Interviewer: A tryptophan sits in a loop near the end of the target chain, its broad indole ring available to a binder. The target is a C-type lectin domain-containing protein from Calyptratae, possibly just one domain of it, and the design is an 87-residue minibinder.

The target sequence is MAGSLFNFKWVVILLAIIKVTKGTPHDKWQKVDEAGKIFIEQEQKFTWFEANNECAVRNMTLIAVDTFEKNQVIDSLLRKKFHVSPNLWIGGSDLDQEGKFIWTSTGKMFDFTNWQHQQPDNSKNEGHCVHYRINSDFEWNNAPCWRKMGFICEEN

The binder starts as QSLSSVLSLARFYRELNRPGGKPDASELERILREAKPEASTPESALILKLAMKEFIRRLRSDPPISAETKQAIAVLEEFVREFEEQQ

A model of the two together, with the target as the first chain:
Amino acid sequence: MAGSLFNFKWVVILLAIIKVTKGTPHDKWQKVDEAGKIFIEQEQKFTWFEANNECAVRNMTLIAVDTFEKNQVIDSLLRKKFHVSPNLWIGGSDLDQEGKFIWTSTGKMFDFTNWQHQQPDNSKNEGHCVHYRINSDFEWNNAPCWRKMGFICEEN
Amino acid sequence: QSLSSVLSLARFYRELNRPGGKPDASELERILREAKPEASTPESALILKLAMKEFIRRLRSDPPISAETKQAIAVLEEFVREFEEQQ
């Protein structure tokens, strides 16, 4: 049970989402609470590096979904916004060392993961960047970093 | 945080993705020389290093490797080495 690794910031964000879900305007910005916000770009126009730049110009970073509690918050947000999961880049890659995935915002290796079943697979020499996979149950895949996808930014 | 280095690399990466795109080692070196001092945070420095490593993989992925492509790879490898020596 993830409760013993309780992250108060993300619990507060989850509660704020419950309170604010009605009347939220449809746009690319999702305000989770007064302490942070999420930016979601669904247009499939960005490589992983271009997505990093898009977050940086907004003083944000590609999201690190590094705890179970954070995953629950983002999962709820995405399911409210999308009927089916789209391809969205997130802030993980193994570009620095094959097979060792890290979050670029923190430099930490993956601990919590939400890989689609049987992922990451044997196409590791091409699939070095992490994304929510289209038509999955909002789970992750690894893909070539030059593919064009949408992306999710979080506040620094 | 400085955005020019990430933006410059994003533009260069986009040009390599175009059909018939060719690396220009002199232009790449100029972009990287400008980007390195602007990659002033641990995250931006890491992203720049990762971009360079990805560019090397792409440039090697379609043999035979032209002399111009070998030059571009050499530029990238030198800058990656410099970043790793600073750690």

How do they meet?

Designer: That tryptophan is the target's W146, and the binder's Y13 and R58 rest against it. Binder helix 3 runs across the target's W48, F49, L95, D96 and I102, while helix 1 lies alongside. Every structure and outcome here is computed, and no affinity is measured. Each variant is compared with the baseline, the best design so far.

Interviewer: What does R57K do in the binder's helix 3?

Designer: It is predicted to be deleterious. Arginine lies against the target's H128, whereas lysine hydrogen-bonds to it. The flat guanidinium group may suit that ring better than an amine does. Binder L3 and V6 also lose touch with target V57 and N53, respectively. The baseline keeps R57.

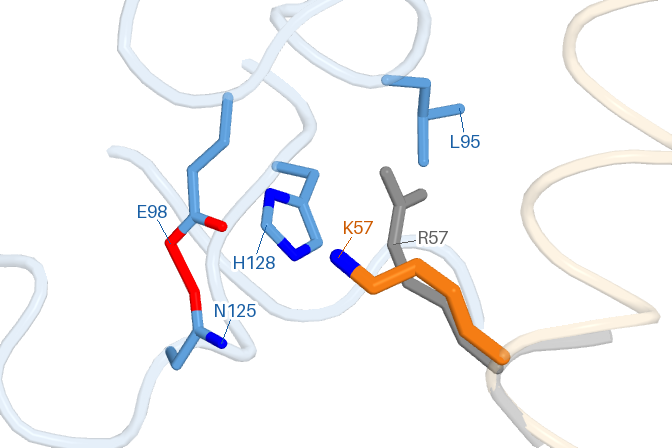
R57K is shown near target L95, E98, N125 and H128, with the old side chain gray, the new one orange and target residues blue. These views use one predicted model apiece and draw its polar contacts as dashes; the text follows the consensus of the predictions, so the two can differ.

Interviewer: And A10M, in helix 1?

Designer: Computed binding goes up. Alanine only grazes the target's E50, but methionine reaches F49 and W146, and its flexible, nonpolar chain probably fills space beside those rings. Nearby, binder L3 trades target V57 for N52 and N53, and V6 shifts from N53 to F49. M10 enters the baseline.

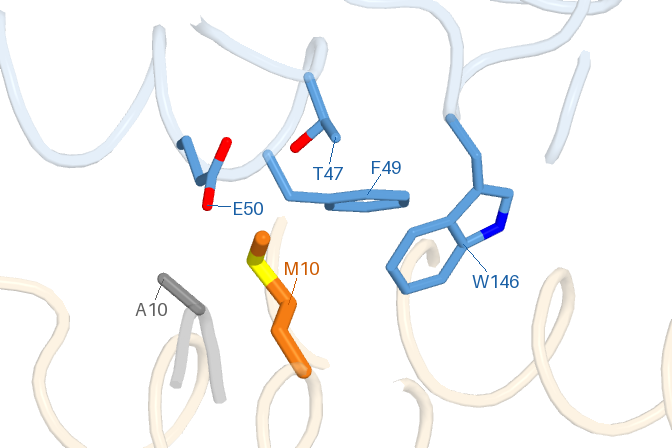
A10M is shown with target T47, F49, E50 and W146.

Interviewer: What about L50Q in the binder?

Designer: It is predicted to be severely damaging. This helix 3 leucine nestles against the target's W48, L95 and D96. With glutamine, the binder cannot be placed reliably, so there are no new contacts to read. A polar amide is probably a poor match for this largely greasy patch. L50 stays.

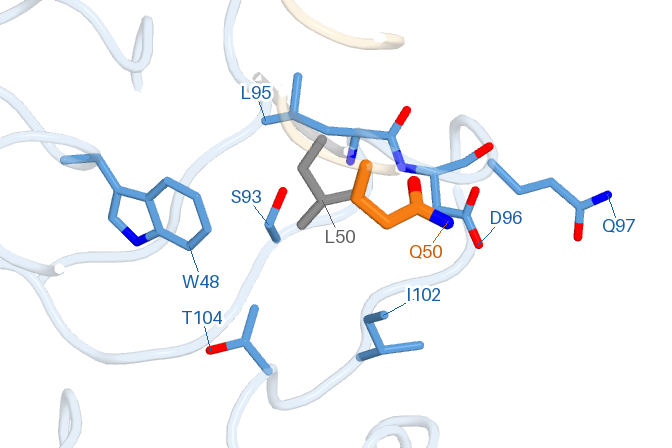
L50Q is overlaid on the baseline pose, near target W48, L95, D96 and I102.

Interviewer: How does Y13L + E43D + L50N + R57L fare?

Designer: Computed binding goes down sharply, and the baseline stands. Before the swaps, binder Y13 leans on target W146, E43 hydrogen-bonds to T61 and touches S105, L50 fills its patch, and R57 just brushes H128. Afterwards, no dependable complex emerges. Asparagine at binder position 50 may repeat glutamine's problem, but no single swap can be blamed.

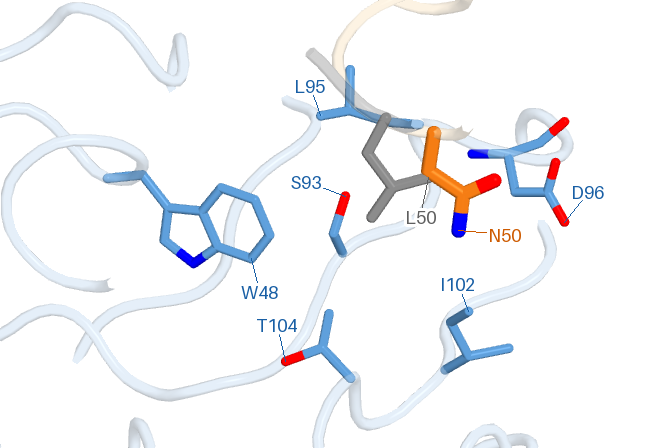
L50N is overlaid on the baseline pose, near target W48, L95, D96 and I102.

Interviewer: What happens with Y13V alone?

Designer: The variant is predicted to bind far more weakly. Tyrosine in helix 1 offers an aromatic surface to the target's W146, and with valine the binder's position becomes uncertain. Valine may be too short to reach the indole, and it also favors helices less. The baseline retains Y13.

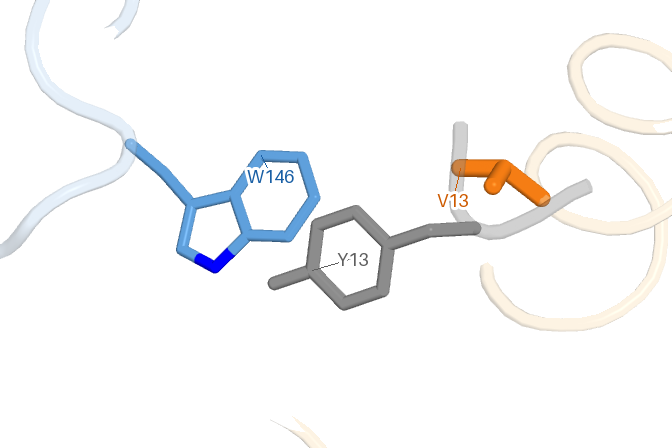
Y13V is overlaid on the baseline pose, beside target W146.

Interviewer: And S2M + L50K?

Designer: The pair is expected to reduce affinity greatly, so neither swap is kept. S2, in the binder's opening loop, skims target N53, A56 and V57, while L50 covers W48 and L95. The variant has no trustworthy placement. Putting a charge in that nonpolar patch is plausibly costly even with target D96 nearby, though S2M could contribute too.

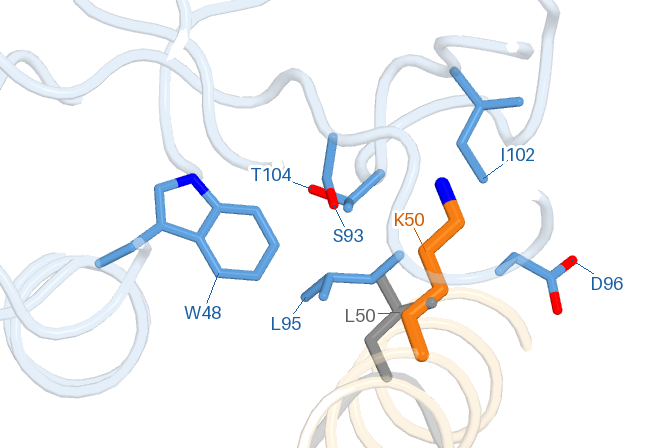
L50K is overlaid on the baseline pose, near target W48, L95, D96 and I102.

Interviewer: What does L7I change?

Designer: It is predicted to be neutral. Both side chains sit in helix 1 against the target's E50 and N53, so this spot seems to accept either shape. Binder M10 picks up target T47, and binder I47 picks up T104, without a clear benefit. L7 remains.

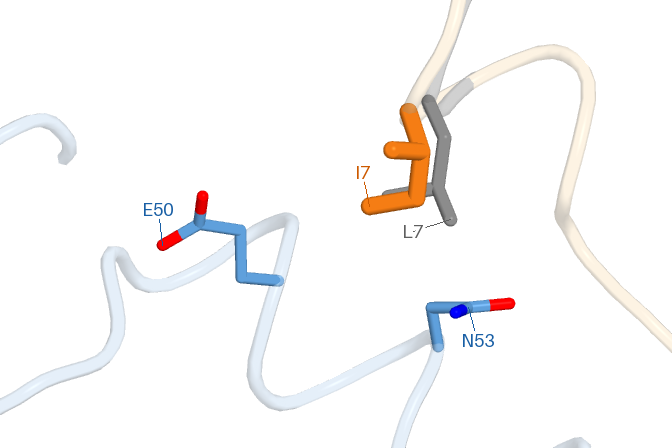
L7I is shown with target E50 and N53.

Interviewer: What about E54P, in helix 3?

Designer: It is predicted to be strongly deleterious. In the baseline, the glutamate lies along the target's F49, L95 and W146 and hydrogen-bonds to W146. Proline keeps only a faint touch on L95. It cannot make that side-chain bond and may also distort the helix, so it is not adopted.

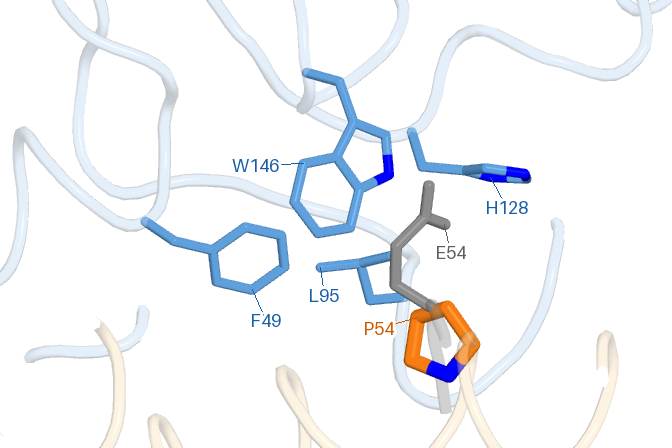
E54P is shown with target F49, L95, H128 and W146.

Interviewer: And E54K, at the same position?

Designer: Computed binding falls steeply, with no reliable arrangement of the two chains. Lysine is long and comfortable in a helix, but it reverses the charge and cannot accept a hydrogen bond from the indole of target W146. Taken with proline, that suggests glutamate's own chemistry matters here. E54 stays.

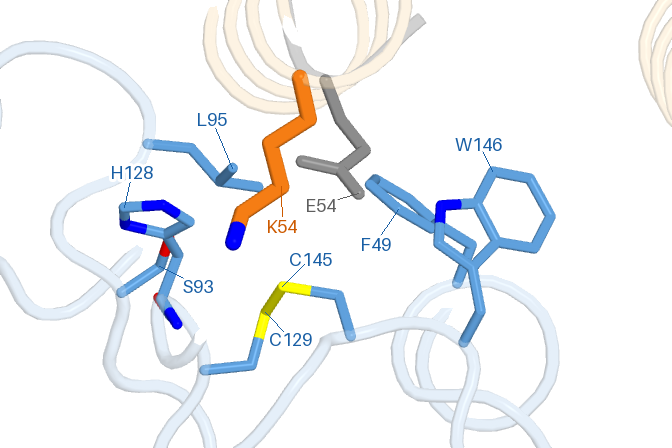
E54K is overlaid on the baseline pose, near target F49, L95, H128 and W146.

Interviewer: How does N17A + V75I do?

Designer: It is predicted to be beneficial, and both swaps join the baseline. Neither binder position, in helix 1 and helix 4 respectively, has lasting contact with the target before or after. Binder I47 gains target T104, but that also happens with L7I, so the contacts do not explain the result. An effect on the binder's own fold is possible.

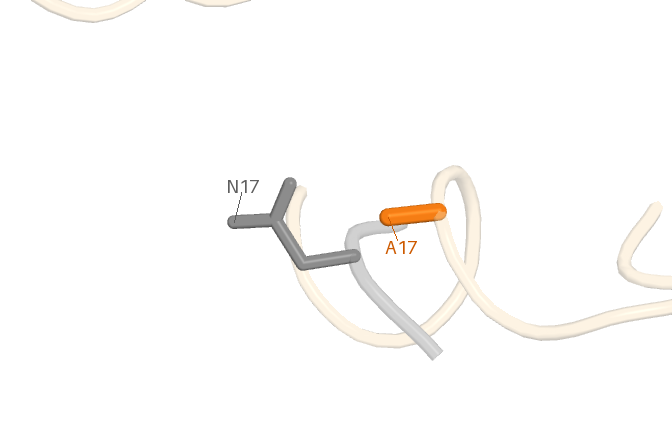
N17A is shown, with no target residue close enough to draw.

Interviewer: What does E43V do, in helix 3?

Designer: This swap is expected to enhance affinity. Glutamate hydrogen-bonds to the target's T61 and rests on S105, while valine keeps only the S105 contact. Perhaps that bond does not repay the cost of drawing a charged group out of water, a cost that valine avoids. V43 is carried forward.

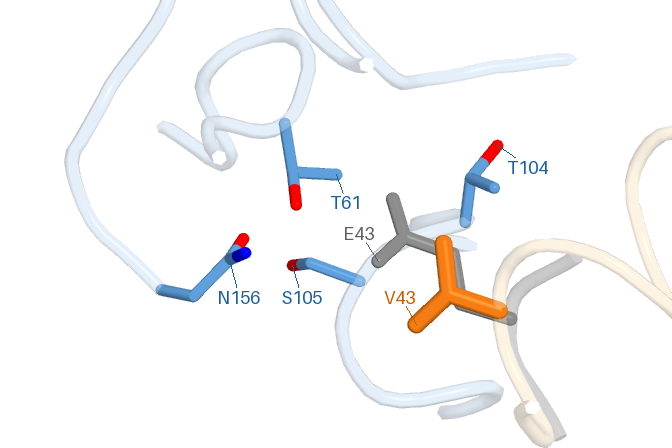
E43V is shown with target T61, T104, S105 and N156.

Interviewer: And I47V + F55L + A72V + Q87M?

Designer: The variant is predicted to bind more tightly and becomes the baseline. In helix 3, V47 keeps isoleucine's contact with target N52 but gives up T104, and L55 grazes target W146, where phenylalanine has no persistent contact. Binder positions 72, in helix 4, and 87, at the tail, stay off the target. A salt bridge from binder R14 to target E50 also disappears. These contacts do not account for the gain, and the credit belongs to the set.

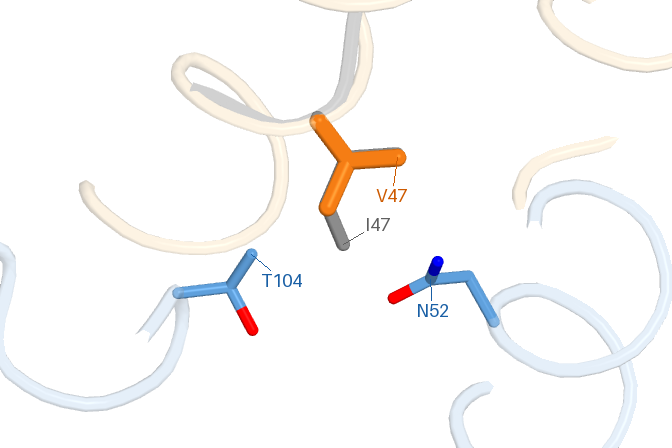
I47V is shown with target N52 and T104.

Interviewer: What about K70R?

Designer: It is predicted to be tolerated, with no real gain. Neither side chain engages the target from this spot in the binder's helix 4, and the positive charge is preserved. The baseline keeps K70.

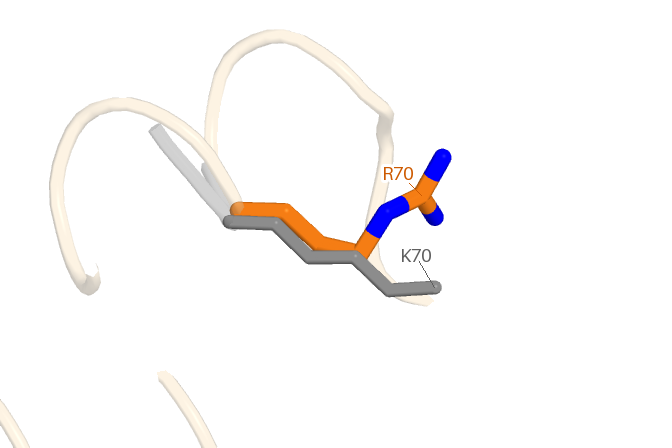
K70R is shown, with no target residue close enough to draw.

Interviewer: How does S66T compare?

Designer: Computed binding is essentially unchanged. Serine and threonine both offer a small hydroxyl side chain in this binder loop, and neither settles against the target. S66 stays.

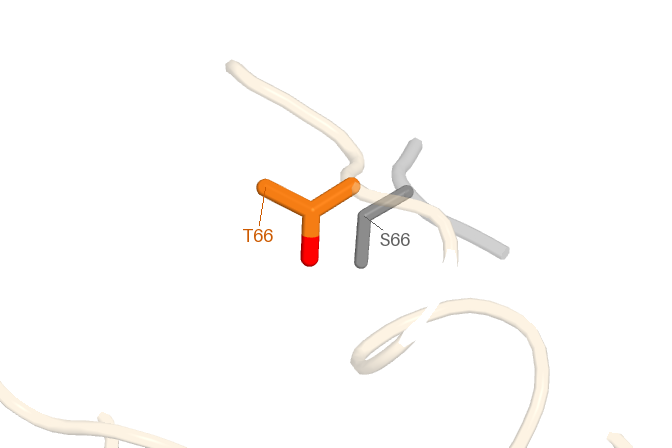
S66T is shown, with no target residue close enough to draw.

Interviewer: And I65V + F79Y?

Designer: The pair is predicted to be neutral and is not kept. One swap trims a binder loop residue, and the other adds a hydroxyl in helix 4. Neither position makes sustained contact with the target in either form.

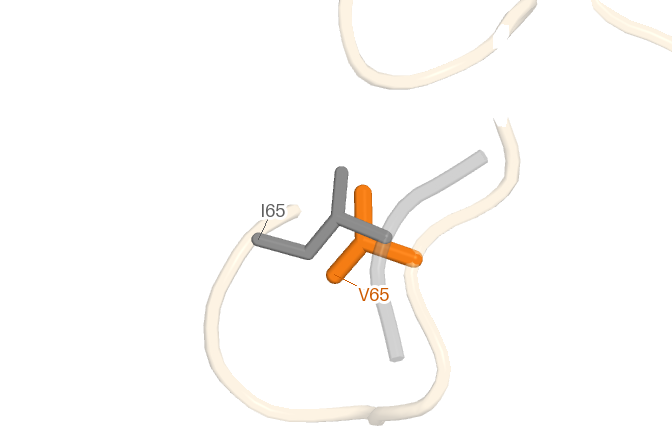
I65V is shown, with no target residue close enough to draw.

Interviewer: Which design comes out best overall?

Designer: The one carrying A10M + N17A + E43V + I47V + F55L + A72V + V75I + Q87M. It is predicted to bind far more tightly than the start, and its interface is modelled with confidence.

Its sequence is QSLSSVLSLMRFYRELARPGGKPDASELERILREAKPEASTPVSALVLKLAMKELIRRLRSDPPISAETKQVIAILEEFVREFEEQM

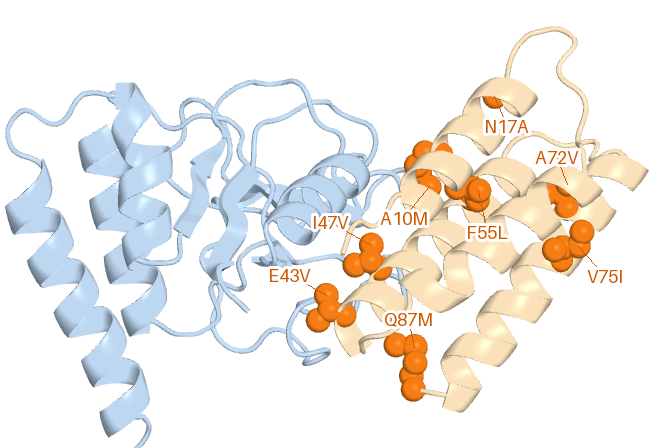
The whole final complex is shown with the target pale blue, the binder pale orange and side chains that differ from the start as orange spheres.

Interviewer: So what does this target want from a binder?

Designer: The predictions favor nonpolar cover for its exposed rings, with well-placed polar groups alongside. Around target F49 and W146, that means a long hydrophobic residue like binder M10, the aromatic Y13, and E54 as a hydrogen-bond acceptor. The target's W48 and L95 favor a leucine at binder position 50. Beside target S105, valine is preferred to glutamate at position 43, and beside H128, arginine is preferred to lysine at position 57.

In the final model, binder L46 also covers target I102 and T104, and binder K49 and K53 form salt bridges with target D96, although no variant tests those positions.

The predictions argue against polar or charged residues at binder position 50, shrinking Y13 to valine, and proline or lysine at position 54. They also give no reason to chase contacts for their own sake, since a design can give up a hydrogen bond at the edge of this site and still be predicted to bind more tightly.